Mutating a minibinder against a NUDIX hydrolase

The binder covers a largely acidic surface on a NUDIX hydrolase from a Gemmatimonadaceae bacterium. A helix there presents a phenylalanine and an arginine among several glutamates, and neighbouring strands and loops complete the site. All structures and outcomes here are computed, reflecting how a prediction model sees the interface, and none has been measured.

Target sequence: MSDRHPGADEPPRHVVAVLGLVSNERSEVLLLEGRHGWELPGGQVEEGESLLEALAREVFEETGVEIAVDRLAGVYTNRTAPARVVIAFHCHAIAGEPTPSVESPRVEWVAREAALERPARPATVDRLRELLAADRGVIYRAYDSDPYRPGASRRI

Starting binder, 82 residues: MEYVKFSKGNYVRGEFNKELEERAKKIFGPKIVAVESIEDVRRALKEKGRISVIINGKFMKLRSEEDIERLKEIIKEELRKE

The two are predicted to dock like this:
Amino acid sequence: MSDRHPGADEPPRHVVAVLGLVSNERSEVLLLEGRHGWELPGGQVEEGESLLEALAREVFEETGVEIAVDRLAGVYTNRTAPARVVIAFHCHAIAGEPTPSVESPRVEWVAREAALERPARPATVDRLRELLAADRGVIYRAYDSDPYRPGASRRI
Amino acid sequence: MEYVKFSKGNYVRGEFNKELEERAKKIFGPKIVAVESIEDVRRALKEKGRISVIINGKFMKLRSEEDIERLKEIIKEELRKE
């Protein structure tokens, strides 16, 4: 019998995900309707991808929109298993029109003043509010999920 | 039916959305591989663990055999419309 367990000999694992607050020339933001309500486009970073490659891929797959990244805007740490680091960027659209995916049947440009009315999940609302309001610096927040328990939001 | 591999360098294109394929080629270039059958999709999923396909003008993420069964259902539905 082996004395070793996979977790004991493996480095800690974190899921890394990226999100985009994607704006167009009318200052609308890109939202999509997922399984748990409206969300920012994004997803997990695959092995072999940079963060920006993953973001471009996920936004294109989910929405049909091509983006350019403007700046790093937020870093969110979910301490609930499976551990997750979410890295959020401000982006702008450079081509394409919103196109649904199988997993995201609605993809829309939403006026910024109406955007916070769309999401249902508190974590999404908190992130969207912070990212919409971010003018400089990087927002940081650690949180737990199930149930959602936000930590303090900090600009760093 | 033609498929364009997308996620992890793989996706599948539906027949009628060539514009989406052209744009995907611009973004991902050498990561795009065309496959022509469900068996090719299944083999790619087994090899890569995760893939994305284009079907009926939409991207679809595939992560498991259940997703392949869902893809087959979508293809059957589209073929009935023909």

In the starting model, binder L20, R23, A24 and I27 on helix 1 gather around target F60, joined by F28 from the next loop. Binder strand 4, including K58 through K61, runs along target S101 to E103, while binder R50 reaches target Q44 and E46. Each mutant is compared with its parent, the best design so far. The chains share many residue numbers, so target residues are always marked as such, and all others are the binder's.

1. I27->V leaves computed binding about where it was. The isoleucine on helix 1 lies against target F60 and E66, whereas the shorter valine reaches only the phenylalanine. Meanwhile K26 picks up a salt bridge to target E66, which may offset the loss. The starting design remains the parent.

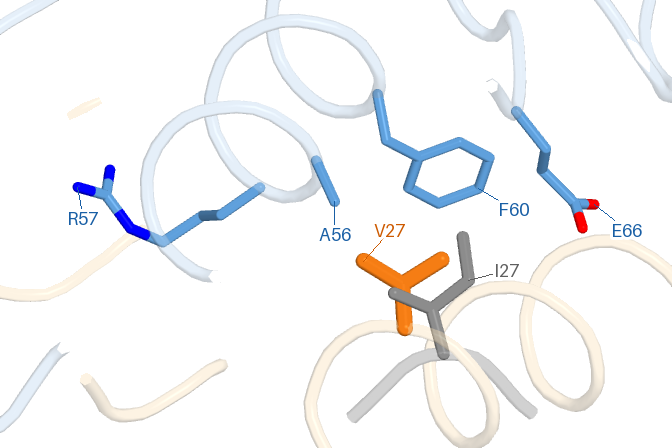
I27->V near target A56, R57, F60 and E66, with the old side chain in gray, the new one in orange and target residues in blue. These views use one predicted model apiece and draw its polar contacts as dashes; a bond that most other predictions lack is treated as absent in the text.

2. M60->N underperforms in silico. In the parent, this strand 4 methionine rests against target V102, and with asparagine the binder can no longer be placed reliably. A short polar amide is probably a poor partner for the hydrocarbon side chain of a valine.

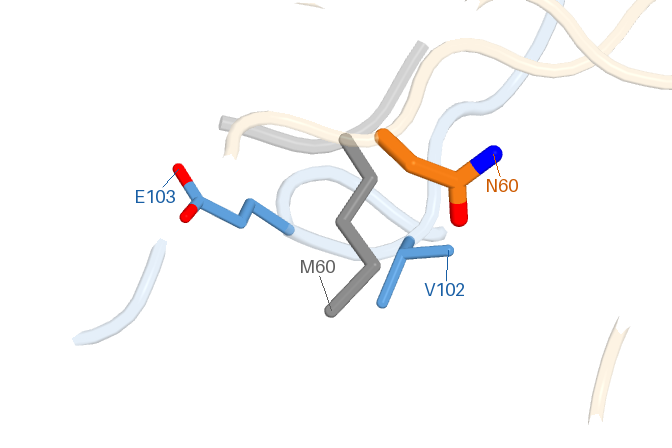
M60->N beside target V102 and E103.

3. With R23->H and I55->F together, computed binding goes down. R23 normally leans on target F60, hydrogen bonds to the backbone of target G64 and pairs with target E66, while I55 on strand 3 just grazes target V102. The mutant's placement is uncertain. Histidine's shorter reach or phenylalanine's bulk could be responsible, and the pair cannot be separated here.

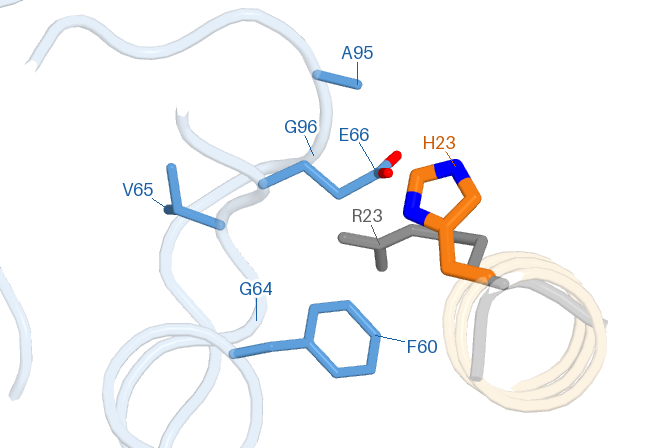
R23->H with target F60, G64, E66 and their neighbours.

4. R23->F also underperforms the parent in silico, and no dependable docking emerges. A phenyl ring could in principle stack with target F60, but it offers nothing to the backbone of target G64 or the charge on target E66. It may also fit poorly where helix 1 had a slender, flexible side chain.

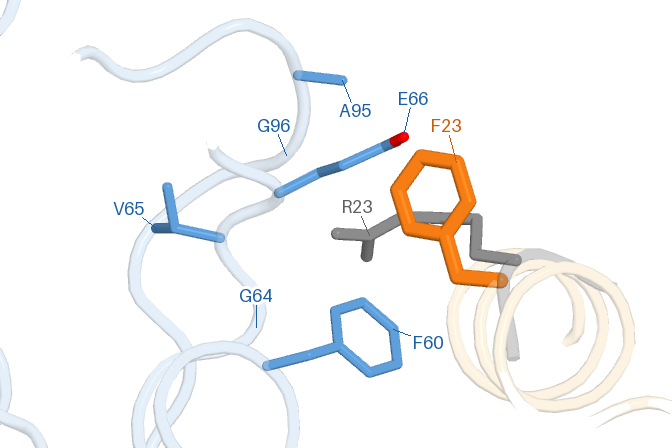
R23->F among target residues including F60, G64 and E66.

5. Computed binding falls with S52->L. The serine sits on strand 3, at the very edge of contact with target E61. The mutant complex is too uncertain to read, but a branched hydrophobic group beside that carboxylate would plausibly displace water without supplying a polar partner.

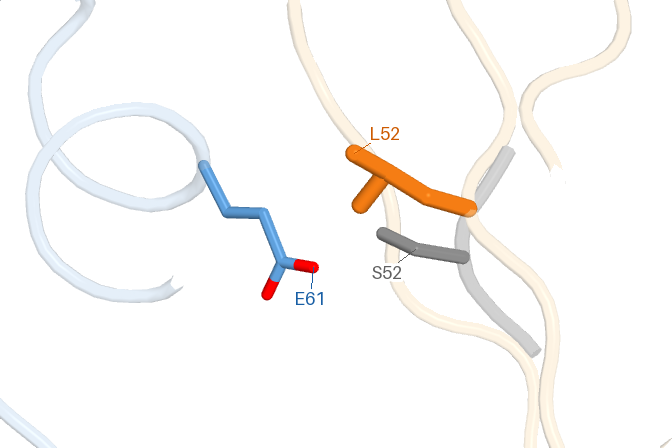
S52->L next to target E61.

6. The triple mutant L20->I, K61->S and I74->G underperforms by a wide margin in silico. In the parent, L20 touches target F60, and K61 forms salt bridges with target E58 and E62 plus a backbone hydrogen bond to target E103. I74 only brushes target V102. No trustworthy arrangement survives. Serine removes a complementary charge and glycine may destabilize helix 3, though no single mutation can be blamed.

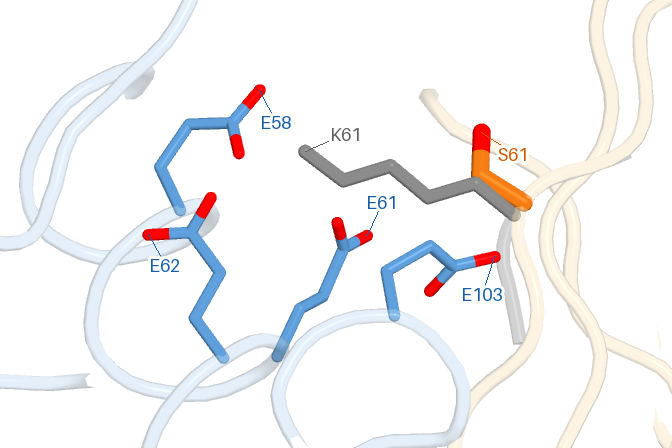
K61->S, with the mutant laid onto the parent's pose, near target E58, E61, E62 and E103.

7. S52->M lowers computed binding, again leaving the binder's position unresolved. Methionine is unbranched and more adaptable than leucine, yet it too does worse than serine beside target E61. That suggests the difficulty is nonpolar bulk near an acidic residue, more than the particular shape of leucine.

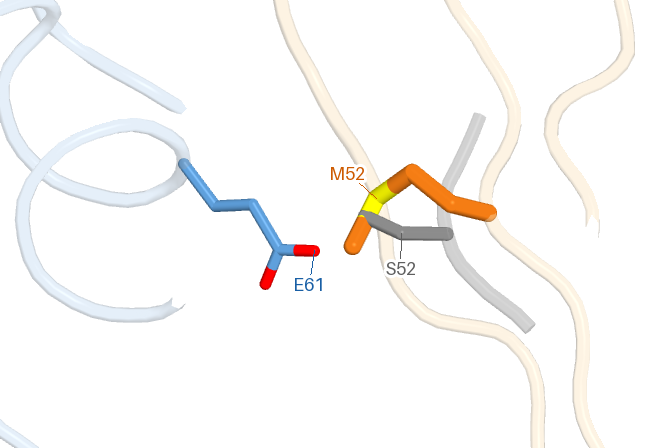
S52->M alongside target E61.

8. Combining K8->T, R23->Q and F59->L sends computed binding down. K8 is a loop residue with no lasting target contact, and R23 spans target F60, G64 and E66. F59 lies against target F60 and E61 while its backbone hydrogen bonds to that of target V102. Losing the ring could loosen strand 4, but the mutant gives no reliable structure in which to check.

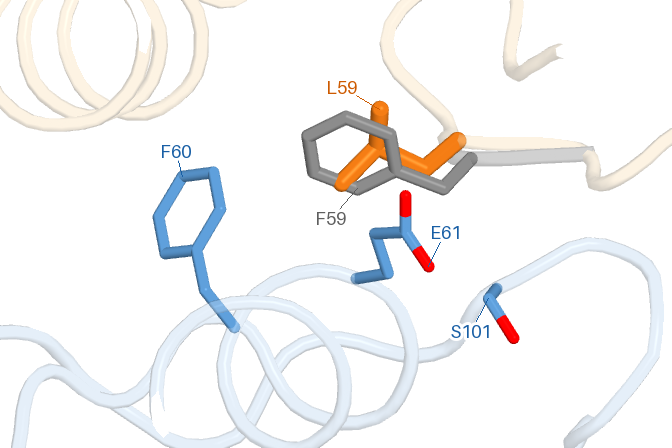
F59->L with target F60, E61 and S101.

9. R23->Q alone performs about the same as the parent in silico and is not carried forward. Glutamine keeps the contact with target F60 while giving up the hydrogen bond to target G64 and the salt bridge to target E66. Those polar links therefore look dispensable, and phenylalanine's problem here was more likely shape. The result also points toward F59->L, K8->T or their combination with glutamine to explain mutant 8.

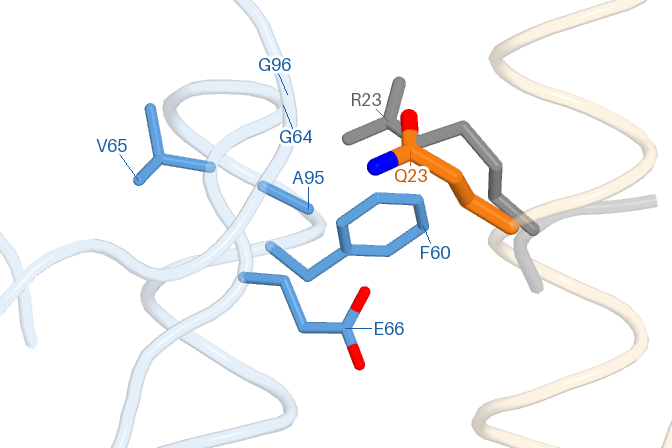
R23->Q near target F60, G64, E66 and surrounding residues.

10. S52->A with M60->L underperforms in silico. Alanine removes the hydroxyl near target E61, and leucine puts a branched side chain where methionine met target V102. Both changes are chemically mild, yet the model no longer settles on a binding mode. Either could be the cause.

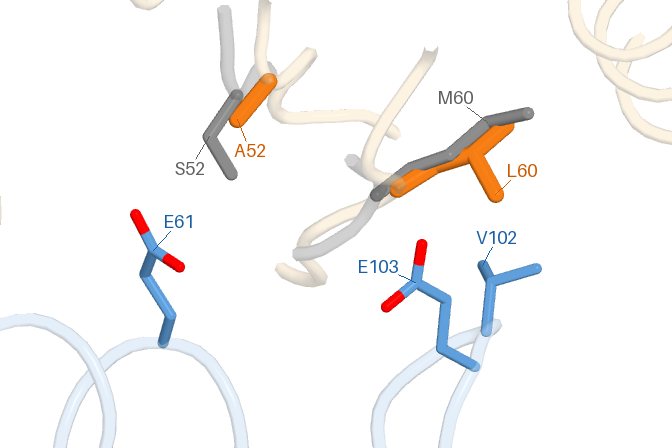
M60->L and S52->A with target E61, V102 and E103.

11. For L20->Y, I55->L and F59->M, computed binding drops. L20 and F59 both contact target F60 in the parent, so this mutant enlarges one of that ring's neighbours and removes the aromatic character of another. It also alters the marginal contact between I55 and target V102. Disturbed packing is a reasonable guess, although the predicted complex is too doubtful to confirm it.

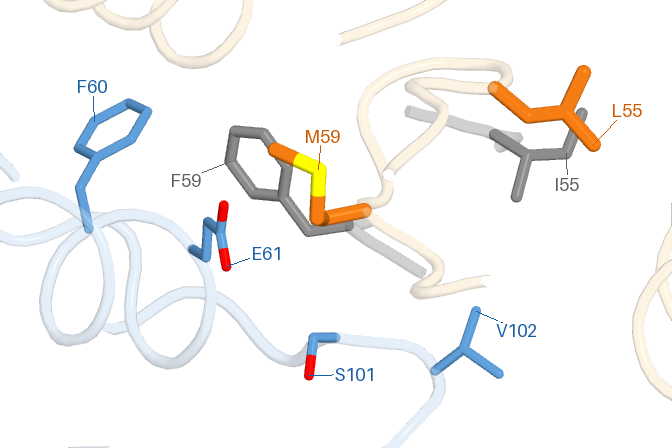
F59->M and I55->L beside target F60, E61, S101 and V102.

12. The mutant carrying N17->A, G29->N and L62->I outperforms in silico and becomes the parent. These positions lie in helix 1, the following loop and strand 4, and none holds a consistent target contact before or after. R70 now comes near target R35, a like-charge pairing unlikely to help. The contacts do not explain the gain, which might arise within the binder's own fold.

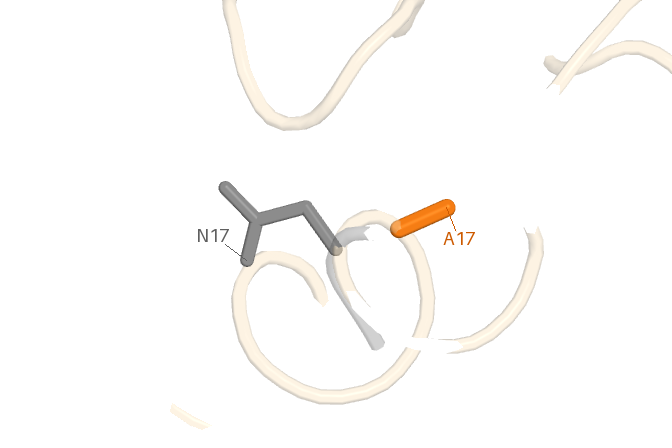
N17->A, with the old binder laid onto the new pose and no target residue close enough to draw.

13. F28->Y, R50->Q and F59->N together drive computed binding sharply down. In this parent, F28 sits against target R57, R50 hydrogen bonds to target Q44 and pairs with target E46, and F59 covers target F60 and E61. The mutant cannot be docked with any assurance. It loses a positive charge and an aromatic ring while adding a hydroxyl, so several parts of the interface probably suffer at once.

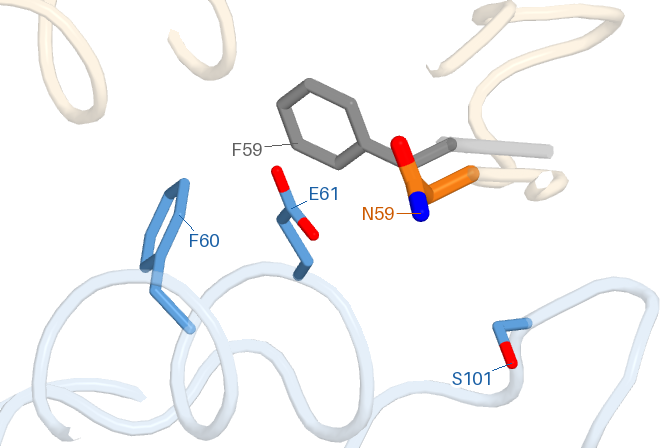
F59->N near target F60, E61 and S101.

14. With S52->R, computed binding goes up. The serine has no persistent contact in this parent, but arginine reaches from strand 3 to form salt bridges with target E58 and E61. These apparently outweigh its proximity to the positive target R57, and the approach of R70 to target R35 also disappears. Since leucine and methionine underperformed here in the starting design, charge seems to matter more than added size. The arginine is carried forward.

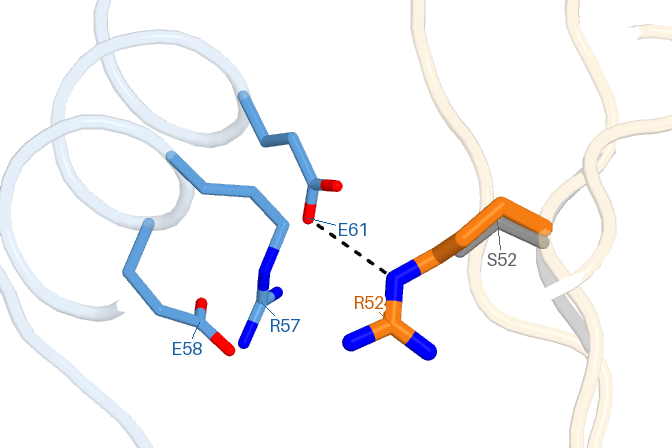
S52->R with target R57, E58 and E61.

15. I27->L, K58->E and M60->V jointly underperform in silico. Leucine retains target F60 and E66 but loses target A56. The glutamate still touches target S101 and adds both packing and a hydrogen bond to the backbone at target V102, though it brings negative charge to an acidic surface. The new valine loses target V102 and only skims target E103, while R70 returns toward target R35. Any of these costs could outweigh the added contacts.

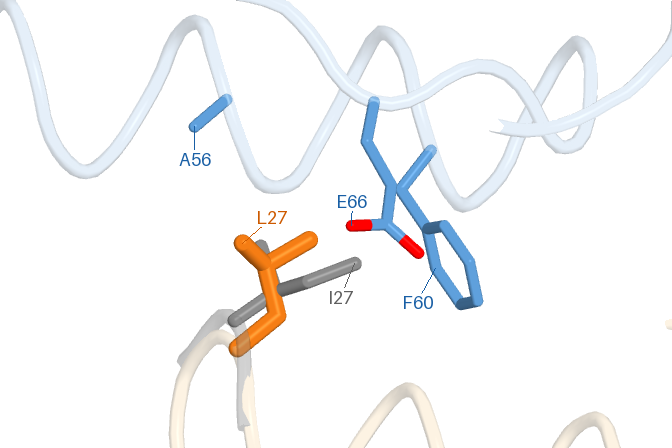
I27->L beside target A56, F60 and E66.

16. Pairing F28->D with R70->W makes computed binding fall steeply, and the binder's placement becomes unreliable. F28 had rested against target R57, and R70 on helix 3 had only glancing contact with target V102 and E103. Aspartate might seem a natural partner for an arginine, but it sacrifices the ring's broad packing surface. The bulky tryptophan may also contribute.

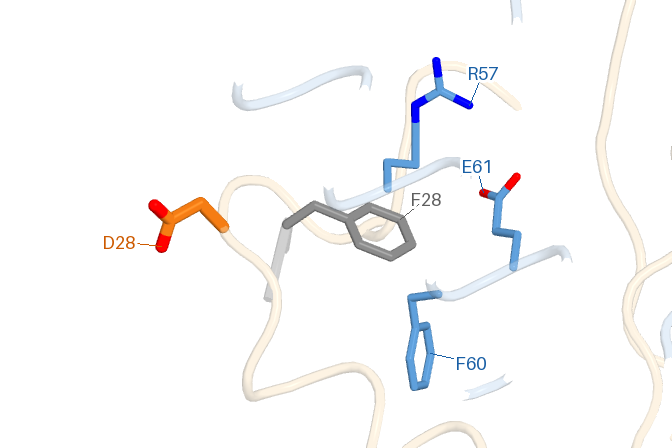
F28->D near target R57, F60 and E61.

17. I27->V with G57->A outperforms the parent in silico, and both mutations are kept. Valine now preserves the isoleucine's contacts with target A56, F60 and E66, while loop position 57 makes no regular contact either way. A24 regains target F60, and F59 recovers its backbone hydrogen bond to target V102. Alanine may steady the loop leading into strand 4. However, I27->V was neutral in a different parent, so the credit cannot go firmly to G57->A.

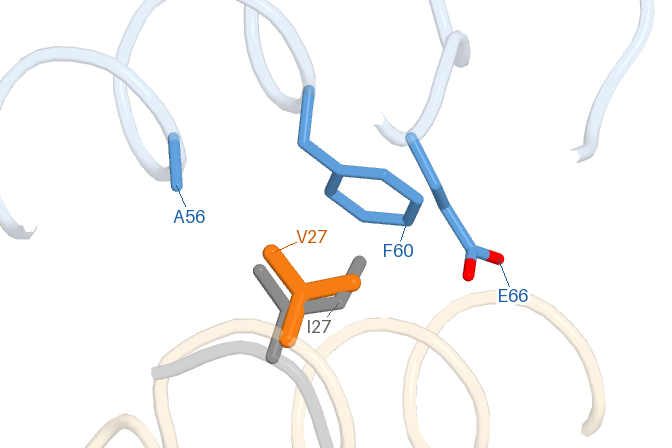
I27->V with target A56, F60 and E66.

18. Computed binding declines with K26->R and I74->V. On helix 1, arginine forms a salt bridge to target E66 where the lysine had no stable partner, and position 74 stays on the fringe of target V102. Elsewhere M1 meets target R57, R52 pairs with target E46 and K58 touches target V102. Yet F59 loses its backbone hydrogen bond to target V102, which hints that the seating of strand 4 matters more than these additions.

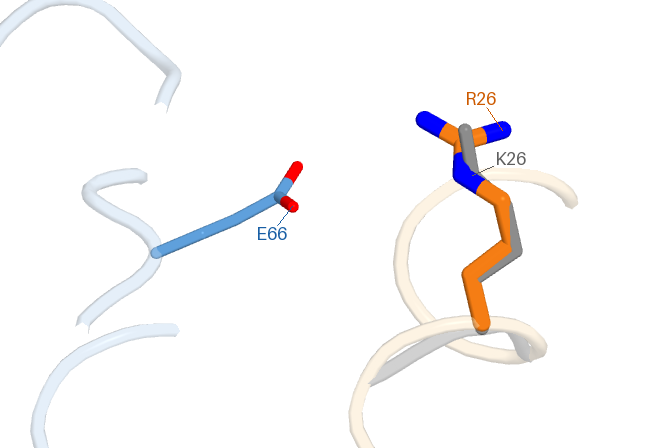
K26->R next to target E66.

19. A24->L plus A44->L underperforms heavily in silico. Position 24 still contacts target F60, and position 44 on helix 2 remains without a firm target contact. M1 gains target R57 and R70 pairs with target E103, but F28 leaves target F60, K58 leaves target S101, and K61 loses its backbone hydrogen bond to target E103. The extra bulk may wedge the interface open at position 24, distort the fold at position 44, or both.

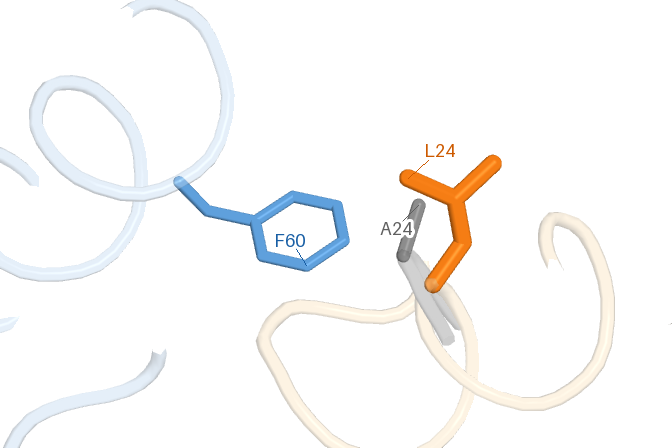
A24->L against target F60.

The best design is mutant 17, which carries N17->A, I27->V, G29->N, S52->R, G57->A and L62->I. It far outperforms the starting binder in silico, and its interface is predicted with confidence.

Final sequence: MEYVKFSKGNYVRGEFAKELEERAKKVFNPKIVAVESIEDVRRALKEKGRIRVIINAKFMKIRSEEDIERLKEIIKEELRKE

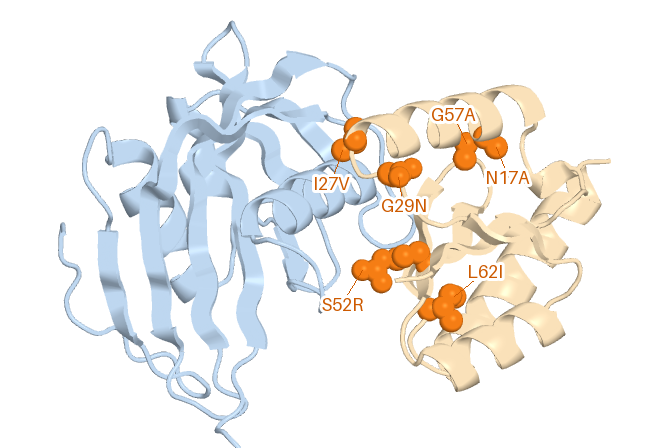
The whole final complex, with the target in pale blue, the binder in pale orange and side chains that differ from the start as orange spheres.

The predictions favor a close hydrophobic fit around target F60, supplied by binder L20, A24, V27, F28 and F59 together with R23. Position 27 accepts valine or isoleucine, and position 23 suits a flexible polar side chain, either arginine or glutamine. A small residue at 24 and phenylalanines at 28 and 59 look worth keeping, though these were changed only alongside other mutations. On strand 4, the favored arrangement has M60 against target V102, with backbone hydrogen bonds from F59 and K61 to target V102 and E103 respectively.

Around that core, the models prefer long, positive side chains facing the acids: R52 for target E58 and E61, K61 for target E62, and R50 for target E46. Binder Y3 adds a hydrogen bond to target E61, and M1 touches target E46. The predictions argue against nonpolar bulk at 52, a phenyl ring at 23 and a short polar residue at 60. They also suggest avoiding extra salt bridges at the rim when these come at the expense of the packing around target F60 or the backbone bonds of strand 4.